Mutational analysis of a minibinder against Rv0504c

The target is the UPF0336 protein Rv0504c from Actinomycetota.

Target sequence: MTVPEEAQTLIGKHYRAPDHFLVGREKIREFAVAVKDDHPTHYSEPDAAAAGYPALVAPLTFLAIAGRRVQLEIFTKFNIPINIARVFHRDQKFRFHRPILANDKLYFDTYLDSVIESHGTVLAEIRSEVTDAEGKPVVTSVVTMLGEAAHHEADADATVAAIASI

Starting binder sequence: ERLLSVLIPESADLDPDGQYLGTHLIYGDYLIVLNRIDDPDDPDRALYRVVAVDFRTMTTVDEAIVPAGEIRGRRFTFRIPDQ

The predicted pose of the binder on its target:
């Protein structure tokens, strides 16, 4: 298994998103309903306060929507050599330093940690370090993608169109 | 209605030691969320509620519940709306 020559120049790239994501209490509730998470701390400030939190708590997978803008940006910024139309696997994992809360301003620093190609298939690992307005860590996110290789930057326009359609 | 086939990989890292919490998969317009829940009939046993969410509308489209020990490598078929 080898790192493609094109991918070798991409490993270690860093992107700081220029704006933050403001966590809205109603977006928390909407997401919690959609994922069938009925824990009271997602819905009720008194229940969140009883559990020790100063605001509604976002469900653990909430960054899937809060980070969507950054995911779109990183594909155009890094020219990741995956054919987005032929992705076989995409997951996201989270390591929390604290829960995400309503009214948090989330700032994203994203890194391309790994790109490996074998037999026309590319595995990419993309890490986001998410901080609050005081610069304190909130969550580390790791996205893993496995798909067919895209061998030319000419695929970038098709990749952007596919990502935007998601 | 159409059918969406989702495979939870054998290699899925559900992080039983707590380093990474929460996980999801993305299949086109659908977000697949894996929620660990307690079995109401057996307090020593955990379940996963696997929820298919329309990522663009933020609405639930289907769900399934399975024992936690049966999640890796498991295939789910979810009903999704026509376009």
């Amino acid at each position: 298994m080898t790192v493609p020559e094109e991918a070798q120049t991409l490993i270690g790239k860093h992107y700081r998103a220029p704006d933050h994501f403001l966590v809205g209490r109603e977006k928390i509730r909407e997401f919690a309903v959609a994922v069938k998470d009925d824990h009271p701390t997602h819905y009720s400030e008194p229940d969140a306060a009883a559990a020790g939190y100063p605001a509604l708590v976002a469900p653990l997978t909430f960054l899937a929507i809060a980070g969507r803008r950054v995911q779109l940006e990183i594909f155009t910024k890094f020219n990741i050599p995956i054919n987005i139309a032929r992705v076989f696997h995409r997951d996201q994992k989270f390591r929390f330093h604290r829960p995400i809360l309503a009214n948090d301003k989330l700032y994203f620093d994203t890194y391309l940690d790994s790109v490996i190609e074998s037999h026309g298939t590319v595995l990419a690992e993309i890490r986001s370090e998410v901080t609050d307005a005081e610069g304190k860590p909130v969550v580390t996110s790791v996205v893993t993608m496995l798909g067919e290789a895209a061998h030319h930057e000419a695929d970038a326009d098709a990749t952007v169109a596919a990502i935007a359609s998601i | 209605e159409r059918l969406l086939s989702v495979l939870i990989p054998e290699s899925a890292d559900l992080d039983p030691d707590g380093q990474y919490l929460g996980t999801h998969l993305i299949y086109g317009d659908y977000l697949i969320v894996l929620n660990r829940i307690d079995d109401p009939d057996d307090p020593d046993r955990a379940l996963y509620r696997v929820v298919a969410v329309d990522f663009r509308t933020m609405t639930t489209v289907d769900e399934a519940i399975v024992p936690a020990g049966e999640i890796r490598g498991r295939r789910f078929t979810f009903r999704i709306p026509d376009q």

All structures described here, and every gain, loss or neutral effect, are computed rather than measured.

1. In the D29→V, R56→M, T60→F variant, the binder's predicted hold on the target is weaker. On strand 5, T60 hydrogen-bonds to the backbone of target A34 and rests against target K36; phenylalanine, lacking a hydroxyl, keeps only the K36 contact. In the loops, V29 gives up a marginal contact and M56 reaches target I166. The lost hydrogen bond is a plausible cause, though no mutation is isolated. The starting design remains the running best.

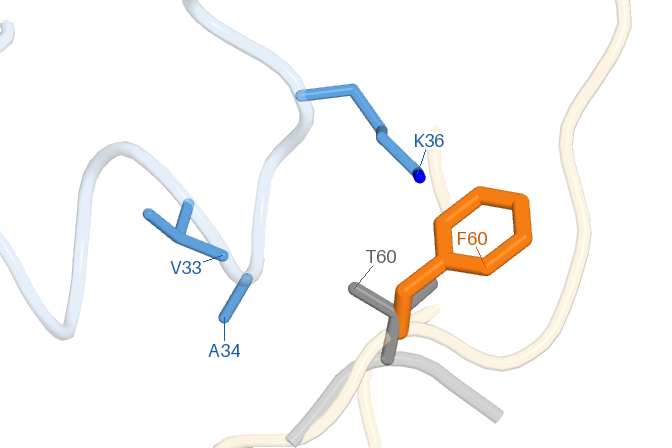
T60→F near target V33, A34 and K36, with the old side chain in gray, the new one in orange and target residues in blue. The close-ups each come from a single predicted structure, whose polar contacts are dashed; some don't hold up in repeat predictions, and the text doesn't count them.

2. Computationally, the binder carrying L7→R binds more favorably than the running best. Neither leucine nor arginine at this strand 1 position makes lasting contact with the target. Elsewhere, binder S11 gains a hydrogen bond to target D91, and binder H24 loses its backbone pairing with target Q92. The benefit appears indirect, and the contacts do not establish its cause. L7→R is carried forward.

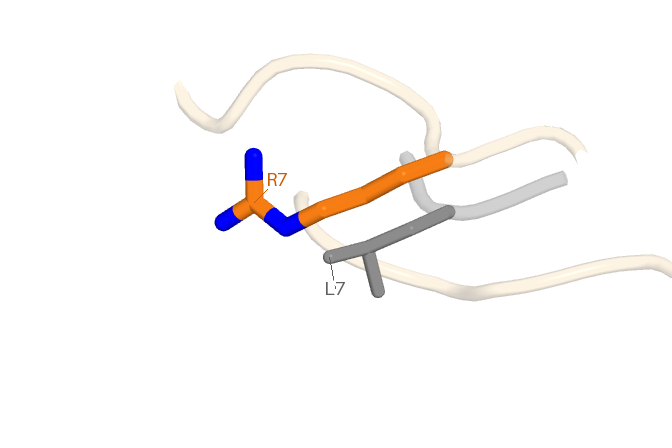
L7→R, with no target residue near enough to be drawn.

3. Modelling of L25→S, I26→N and D29→I places the variant below the running best. The binder repositions, with S25 and N26 on strand 2 grazing the target around V87 and F88, and loop residue I29 out of contact. Binder S11 loses its bond to target D91, and binder H24 leaves target A64. Making neighboring hydrophobic residues polar may alter how the strand sits, although the loop mutation could also contribute.

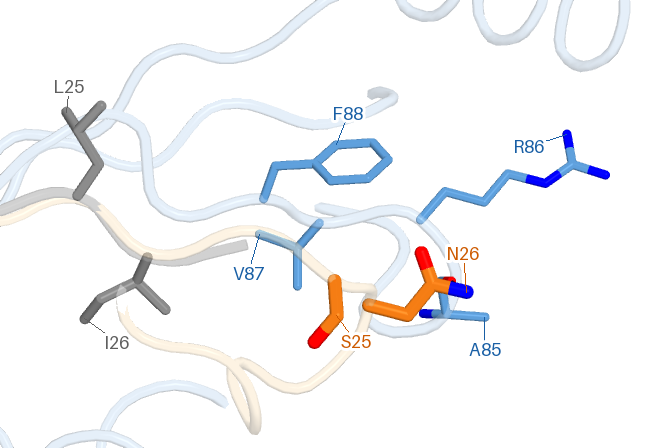
I26→N and L25→S near target A85, R86, V87 and F88, with the old binder laid onto the new pose.

4. With N35→R, the binder's predicted hold is essentially unchanged. On strand 3, N35 hydrogen-bonds to the backbone of target V35. The longer, positively charged arginine bonds instead to the backbone of target K36 and forms a salt bridge with target D37. The charges are complementary, but the cost of desolvating and ordering a flexible side chain may offset the attraction. The running best stays as it is.

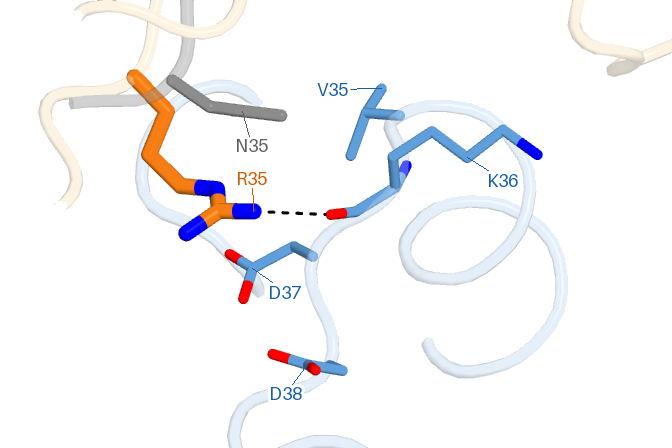
N35→R beside target V35, K36, D37 and D38.

5. The binder carrying F55→M is computed to bind comparably to the running best. Loop residue F55 lies against A64 and R68 on a target helix, and methionine settles against I65 and R68 of the same helix. A flexible nonpolar side chain apparently can stand in for the ring. The mutation is not retained.

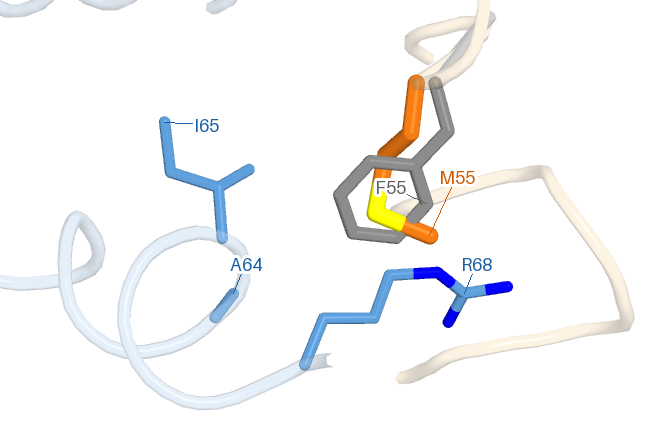
F55→M beside target A64, I65 and R68.

6. Prediction puts M58→G far below the running best. M58 extends from strand 5 to the helical target residues E30, F31, A34 and I65. Glycine has no side chain to fill this space and keeps only a trace of contact with target A34. Lost nonpolar packing probably explains the drop, perhaps compounded by a more flexible strand.

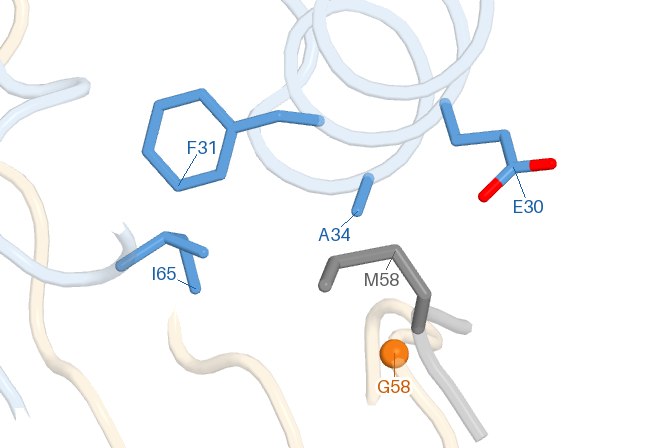
M58→G with target E30, F31, A34 and I65.

7. In the G22→Y variant, the modelled hold on the target is about the same. G22, on strand 2, pairs through its backbone with target Q92, whereas tyrosine leans on target D91. Binder Y20, L21 and T23 also pick up contacts with target V142, F96 and T61, respectively. The added packing may simply balance the lost hydrogen bond, and the mutation is not kept.

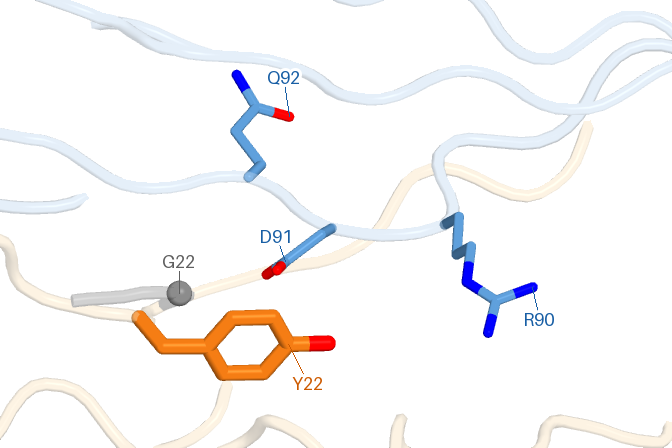
G22→Y near target R90, D91 and Q92.

8. Computationally, the binder carrying P9→S, Y20→I and V51→A binds much less favorably than the running best. Beforehand, loop residue Y20 lies along target K93, F94 and R95, V51 on strand 4 meets target V35 and K36, and loop residue P9 skims target R90 and D91. The variant cannot be placed reliably on the target, so its contacts are unknown. Shrinking side chains at separate packing sites could account for the loss.

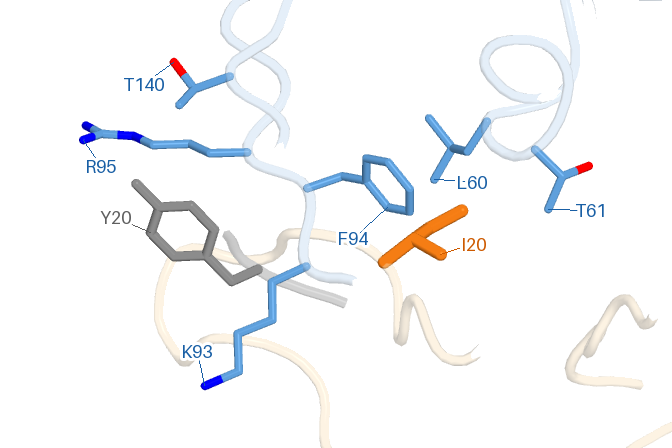
Y20→I near target K93, F94 and R95, with the variant laid onto the earlier design's pose.

9. Modelling ranks the L21→F, T57→F, E63→I variant far below the running best. Loop residue L21 makes a backbone hydrogen bond with target F94, which the new phenylalanine exchanges for packing. T57 in a loop and E63 on strand 5 lose their faint contacts with target E30 and K36. Binder F55 leaves target A64 and binder S11 releases target D91, while strand 2 gains contacts. These mixed changes do not explain the size of the decline.

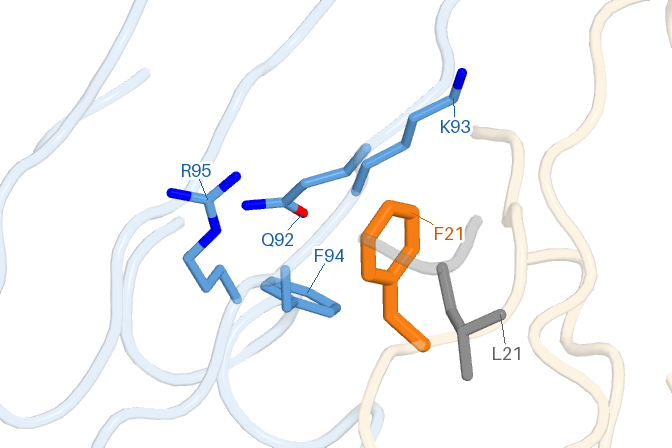
L21→F near target Q92, K93, F94 and R95.

10. With R49→P, the binder's predicted hold is much weaker. R49, on strand 4, rests against target K36, and proline loses that contact. Proline also lacks an amide hydrogen and restricts the backbone, so it may distort the sheet that presents other interface residues. A new hydrogen bond from the backbone of binder G28 to target R68 evidently does not compensate.

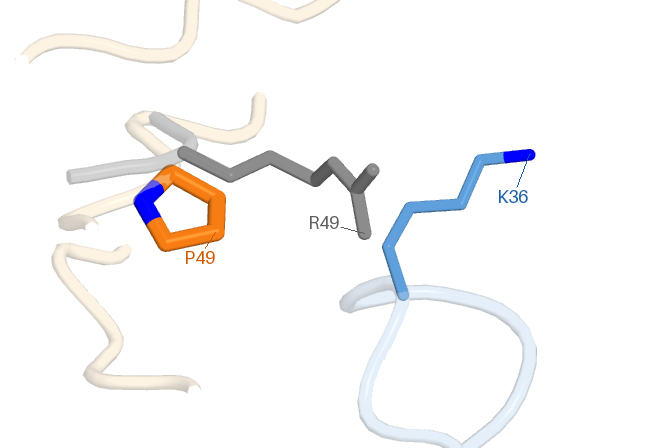
R49→P beside target K36.

11. The binder carrying L21→G, G22→S and N35→R is computed to bind more favorably than the running best. Binder positions 21 and 22 give up their backbone hydrogen bonds to target F94 and Q92. R35 again bonds to the backbone of target K36 and forms a salt bridge with target D37, and the backbone of binder G28 gains a bond to target R68. Because N35→R alone is neutral in round 4, the gain probably requires one or both of the other mutations, with or without help from the arginine. All three are carried forward alongside L7→R.

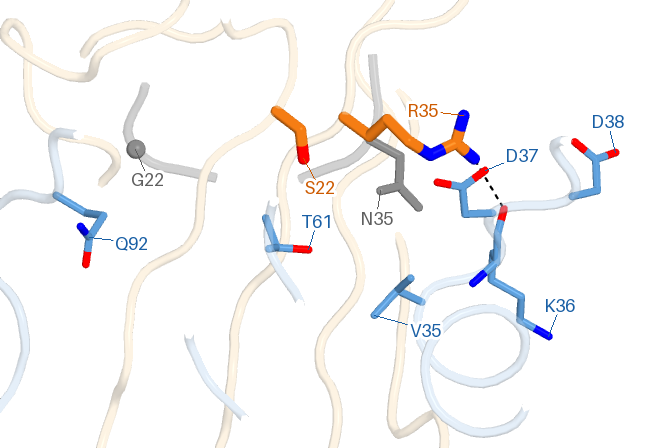
N35→R and G22→S with target V35, K36, D37, D38, T61 and Q92.

12. In the H24→Q, R35→Q, E63→W variant, the modelled hold on the target is weaker. On strand 2, H24 sits against target A64 and Q92; glutamine still hydrogen-bonds to Q92 but lies against target T61 and F94 as the binder moves. Neutral Q35 reduces the salt bridge with target D37 to a hydrogen bond, and W63 meets target K36. Losing the ring or the charge may outweigh the new contacts.

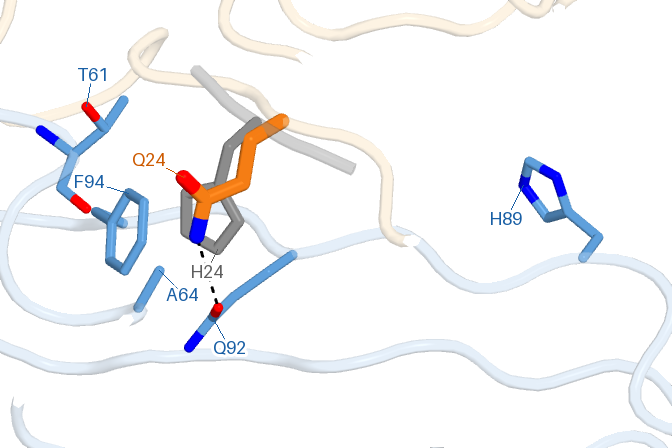
H24→Q among target T61, A64, H89, Q92 and F94.

13. Prediction places the combination of H24→P, Y27→V and D39→N below the running best. P24 contacts target Q92 and F94 but lacks histidine's hydrogen bond to Q92 and its contact with target A64. V27 on strand 2 loses a glancing contact with target F88, and loop position 39 stays off the interface. The salt bridge between binder D29 and target R68 also disappears, so lost polar interactions may contribute.

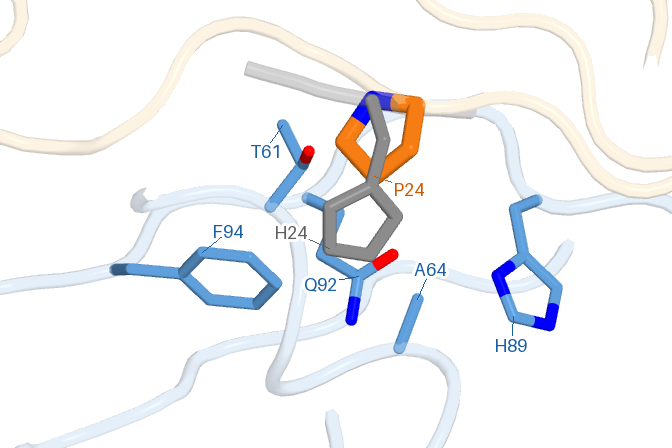
H24→P among target T61, A64, H89, Q92 and F94.

14. Computationally, the binder carrying Y20→F, F55→Y and T59→Y binds far less favorably than the running best. The binder changes position, and Y55 keeps target A64 and R68 but loses target I65. Binder positions 20 and 59, the latter on strand 5, lose what are only marginal contacts. The added hydroxyl at position 55 may fit poorly on this largely nonpolar patch, but its effect is not isolated.

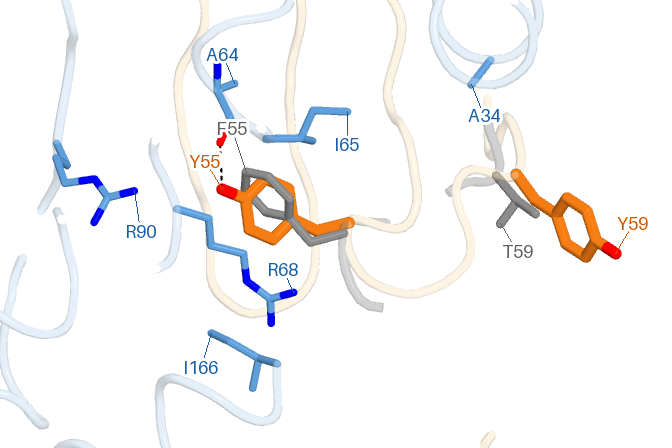
F55→Y and T59→Y near target A34, A64, I65 and R68.

15. With H24→P alone, the binder's predicted hold is weaker. As in round 13, proline loses the hydrogen bond to target Q92 and the contact with target A64. The binder also shifts, separating its I26 from target H89 and its G28 from target R68. This mutation is therefore sufficient for a decline, plausibly because proline both removes histidine's interactions and suits a strand poorly.

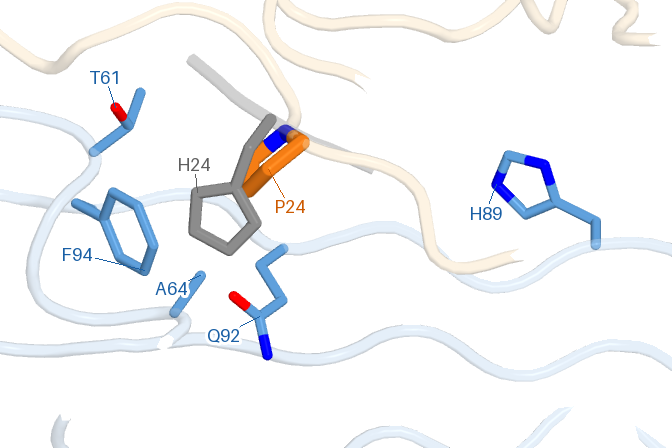
H24→P with target T61, A64, H89, Q92 and F94.

16. Modelling of L25→G, Y27→G and V33→M puts the variant far below the running best. On strand 3, M33 meets target V35 and T61 just as valine does. L25 and Y27 contact the target only lightly, and G27 gains a backbone bond to target R68. However, the binder is displaced, with its H24 no longer resting on target A64 and Q92, nor its I26 on target H89. The glycines may loosen strand 2, although the bulkier methionine could also move the binder.

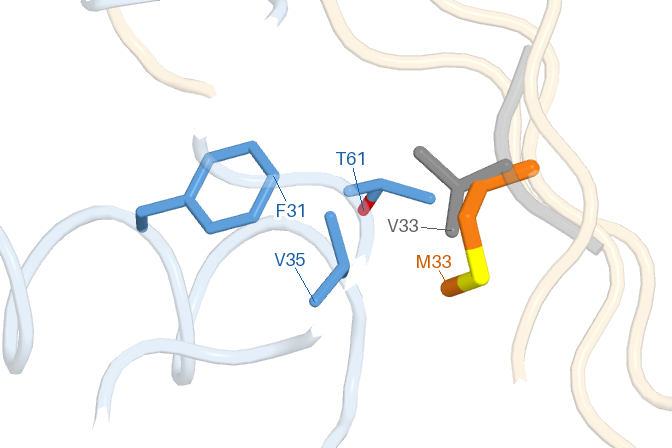
V33→M near target F31, V35 and T61.

17. The binder carrying H24→N, I26→V and R35→Q is expected to bind less favorably than the running best. In an altered orientation, N24 and V26 pair through their backbones with target Q92 and R90, replacing the earlier contacts with target A64 and H89. Q35 only brushes the target, without the salt bridge to D37, and binder G28 loses its bond to target R68. The added strand pairing seems insufficient to cover these losses.

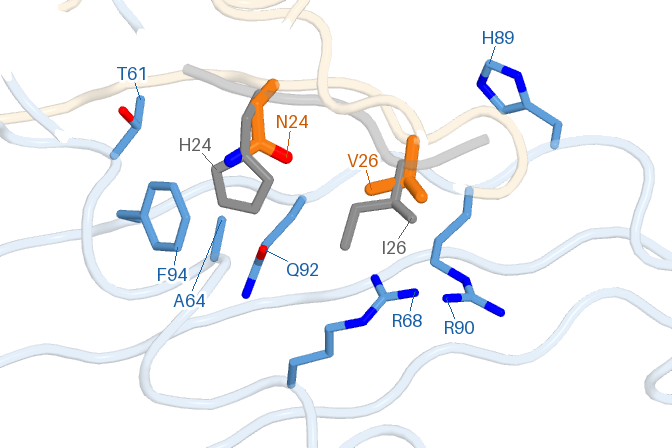
H24→N and I26→V near target A64, H89, R90, Q92 and F94.

18. In the S5→L, F55→Y, E63→F variant, the computed hold on the target is much weaker. Position 5, on strand 1, remains out of contact, and F63 reaches target K36. Y55 hydrogen-bonds to target R68 but leaves target A64, and the binder moves, detaching its I26 from target H89 and its G28 from R68. Together with round 14, this casts suspicion on tyrosine at position 55, although other mutations accompany it both times.

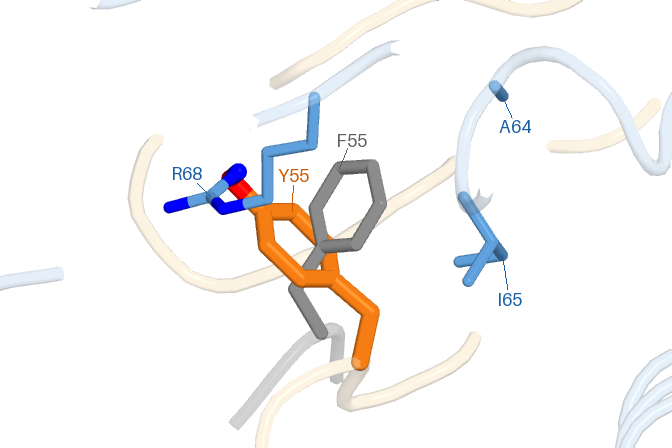
F55→Y beside target A64, I65 and R68.

The best design overall is that of round 11, which carries L7→R, L21→G, G22→S and N35→R. It is predicted to bind far better than the starting design, and its interface is modelled with confidence.

Final binder sequence: ERLLSVRIPESADLDPDGQYGSTHLIYGDYLIVLRRIDDPDDPDRALYRVVAVDFRTMTTVDEAIVPAGEIRGRRFTFRIPDQ

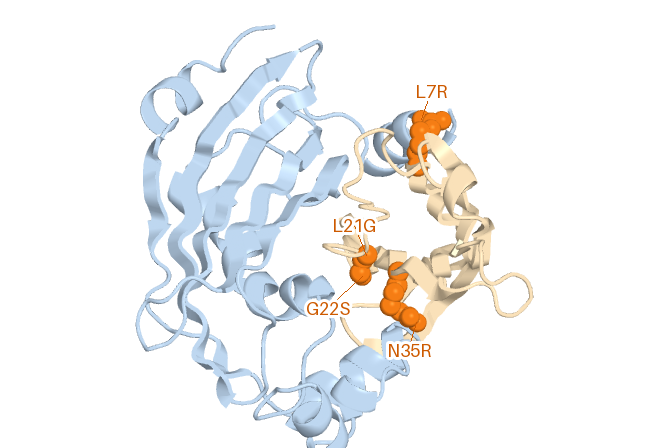
The final complex, with the target in pale blue, the binder in pale orange and side chains that differ from the start as orange spheres.

The predictions favor a binder that covers the target's helical residues F31, A34, V35, A64 and I65 with nonpolar side chains, here L31, V33, V51, V53, F55 and M58. Position 58 appears to need a substantial side chain, and position 55 accepts phenylalanine or methionine. Polar contacts surround this patch: binder R49 and T60 hydrogen-bond to the target backbone at K36 and A34, and binder G28 and the acidic D29 engage target R68. Binder R35 complements target D37, though it brings no predicted gain alone. Along the target's strand, binder I26 meets H89, and binder position 24 favors histidine, which both touches and hydrogen-bonds to target Q92; every variant replacing it ranks lower. Arginine at position 7 helps without steady contact, and glycine and serine at 21 and 22 are favored in combination with R35.

The predictions disfavor proline at strand positions 24 and 49 and glycine at 58. Less certainly, because these mutations come in groups, they also disfavor tyrosine at 55, glycines at 25 and 27, and loss of the hydroxyl at 60. Added hydrophobic bulk at position 63 and extra backbone pairing do not ensure a predicted gain, so preserving the nonpolar patch and its polar border takes priority.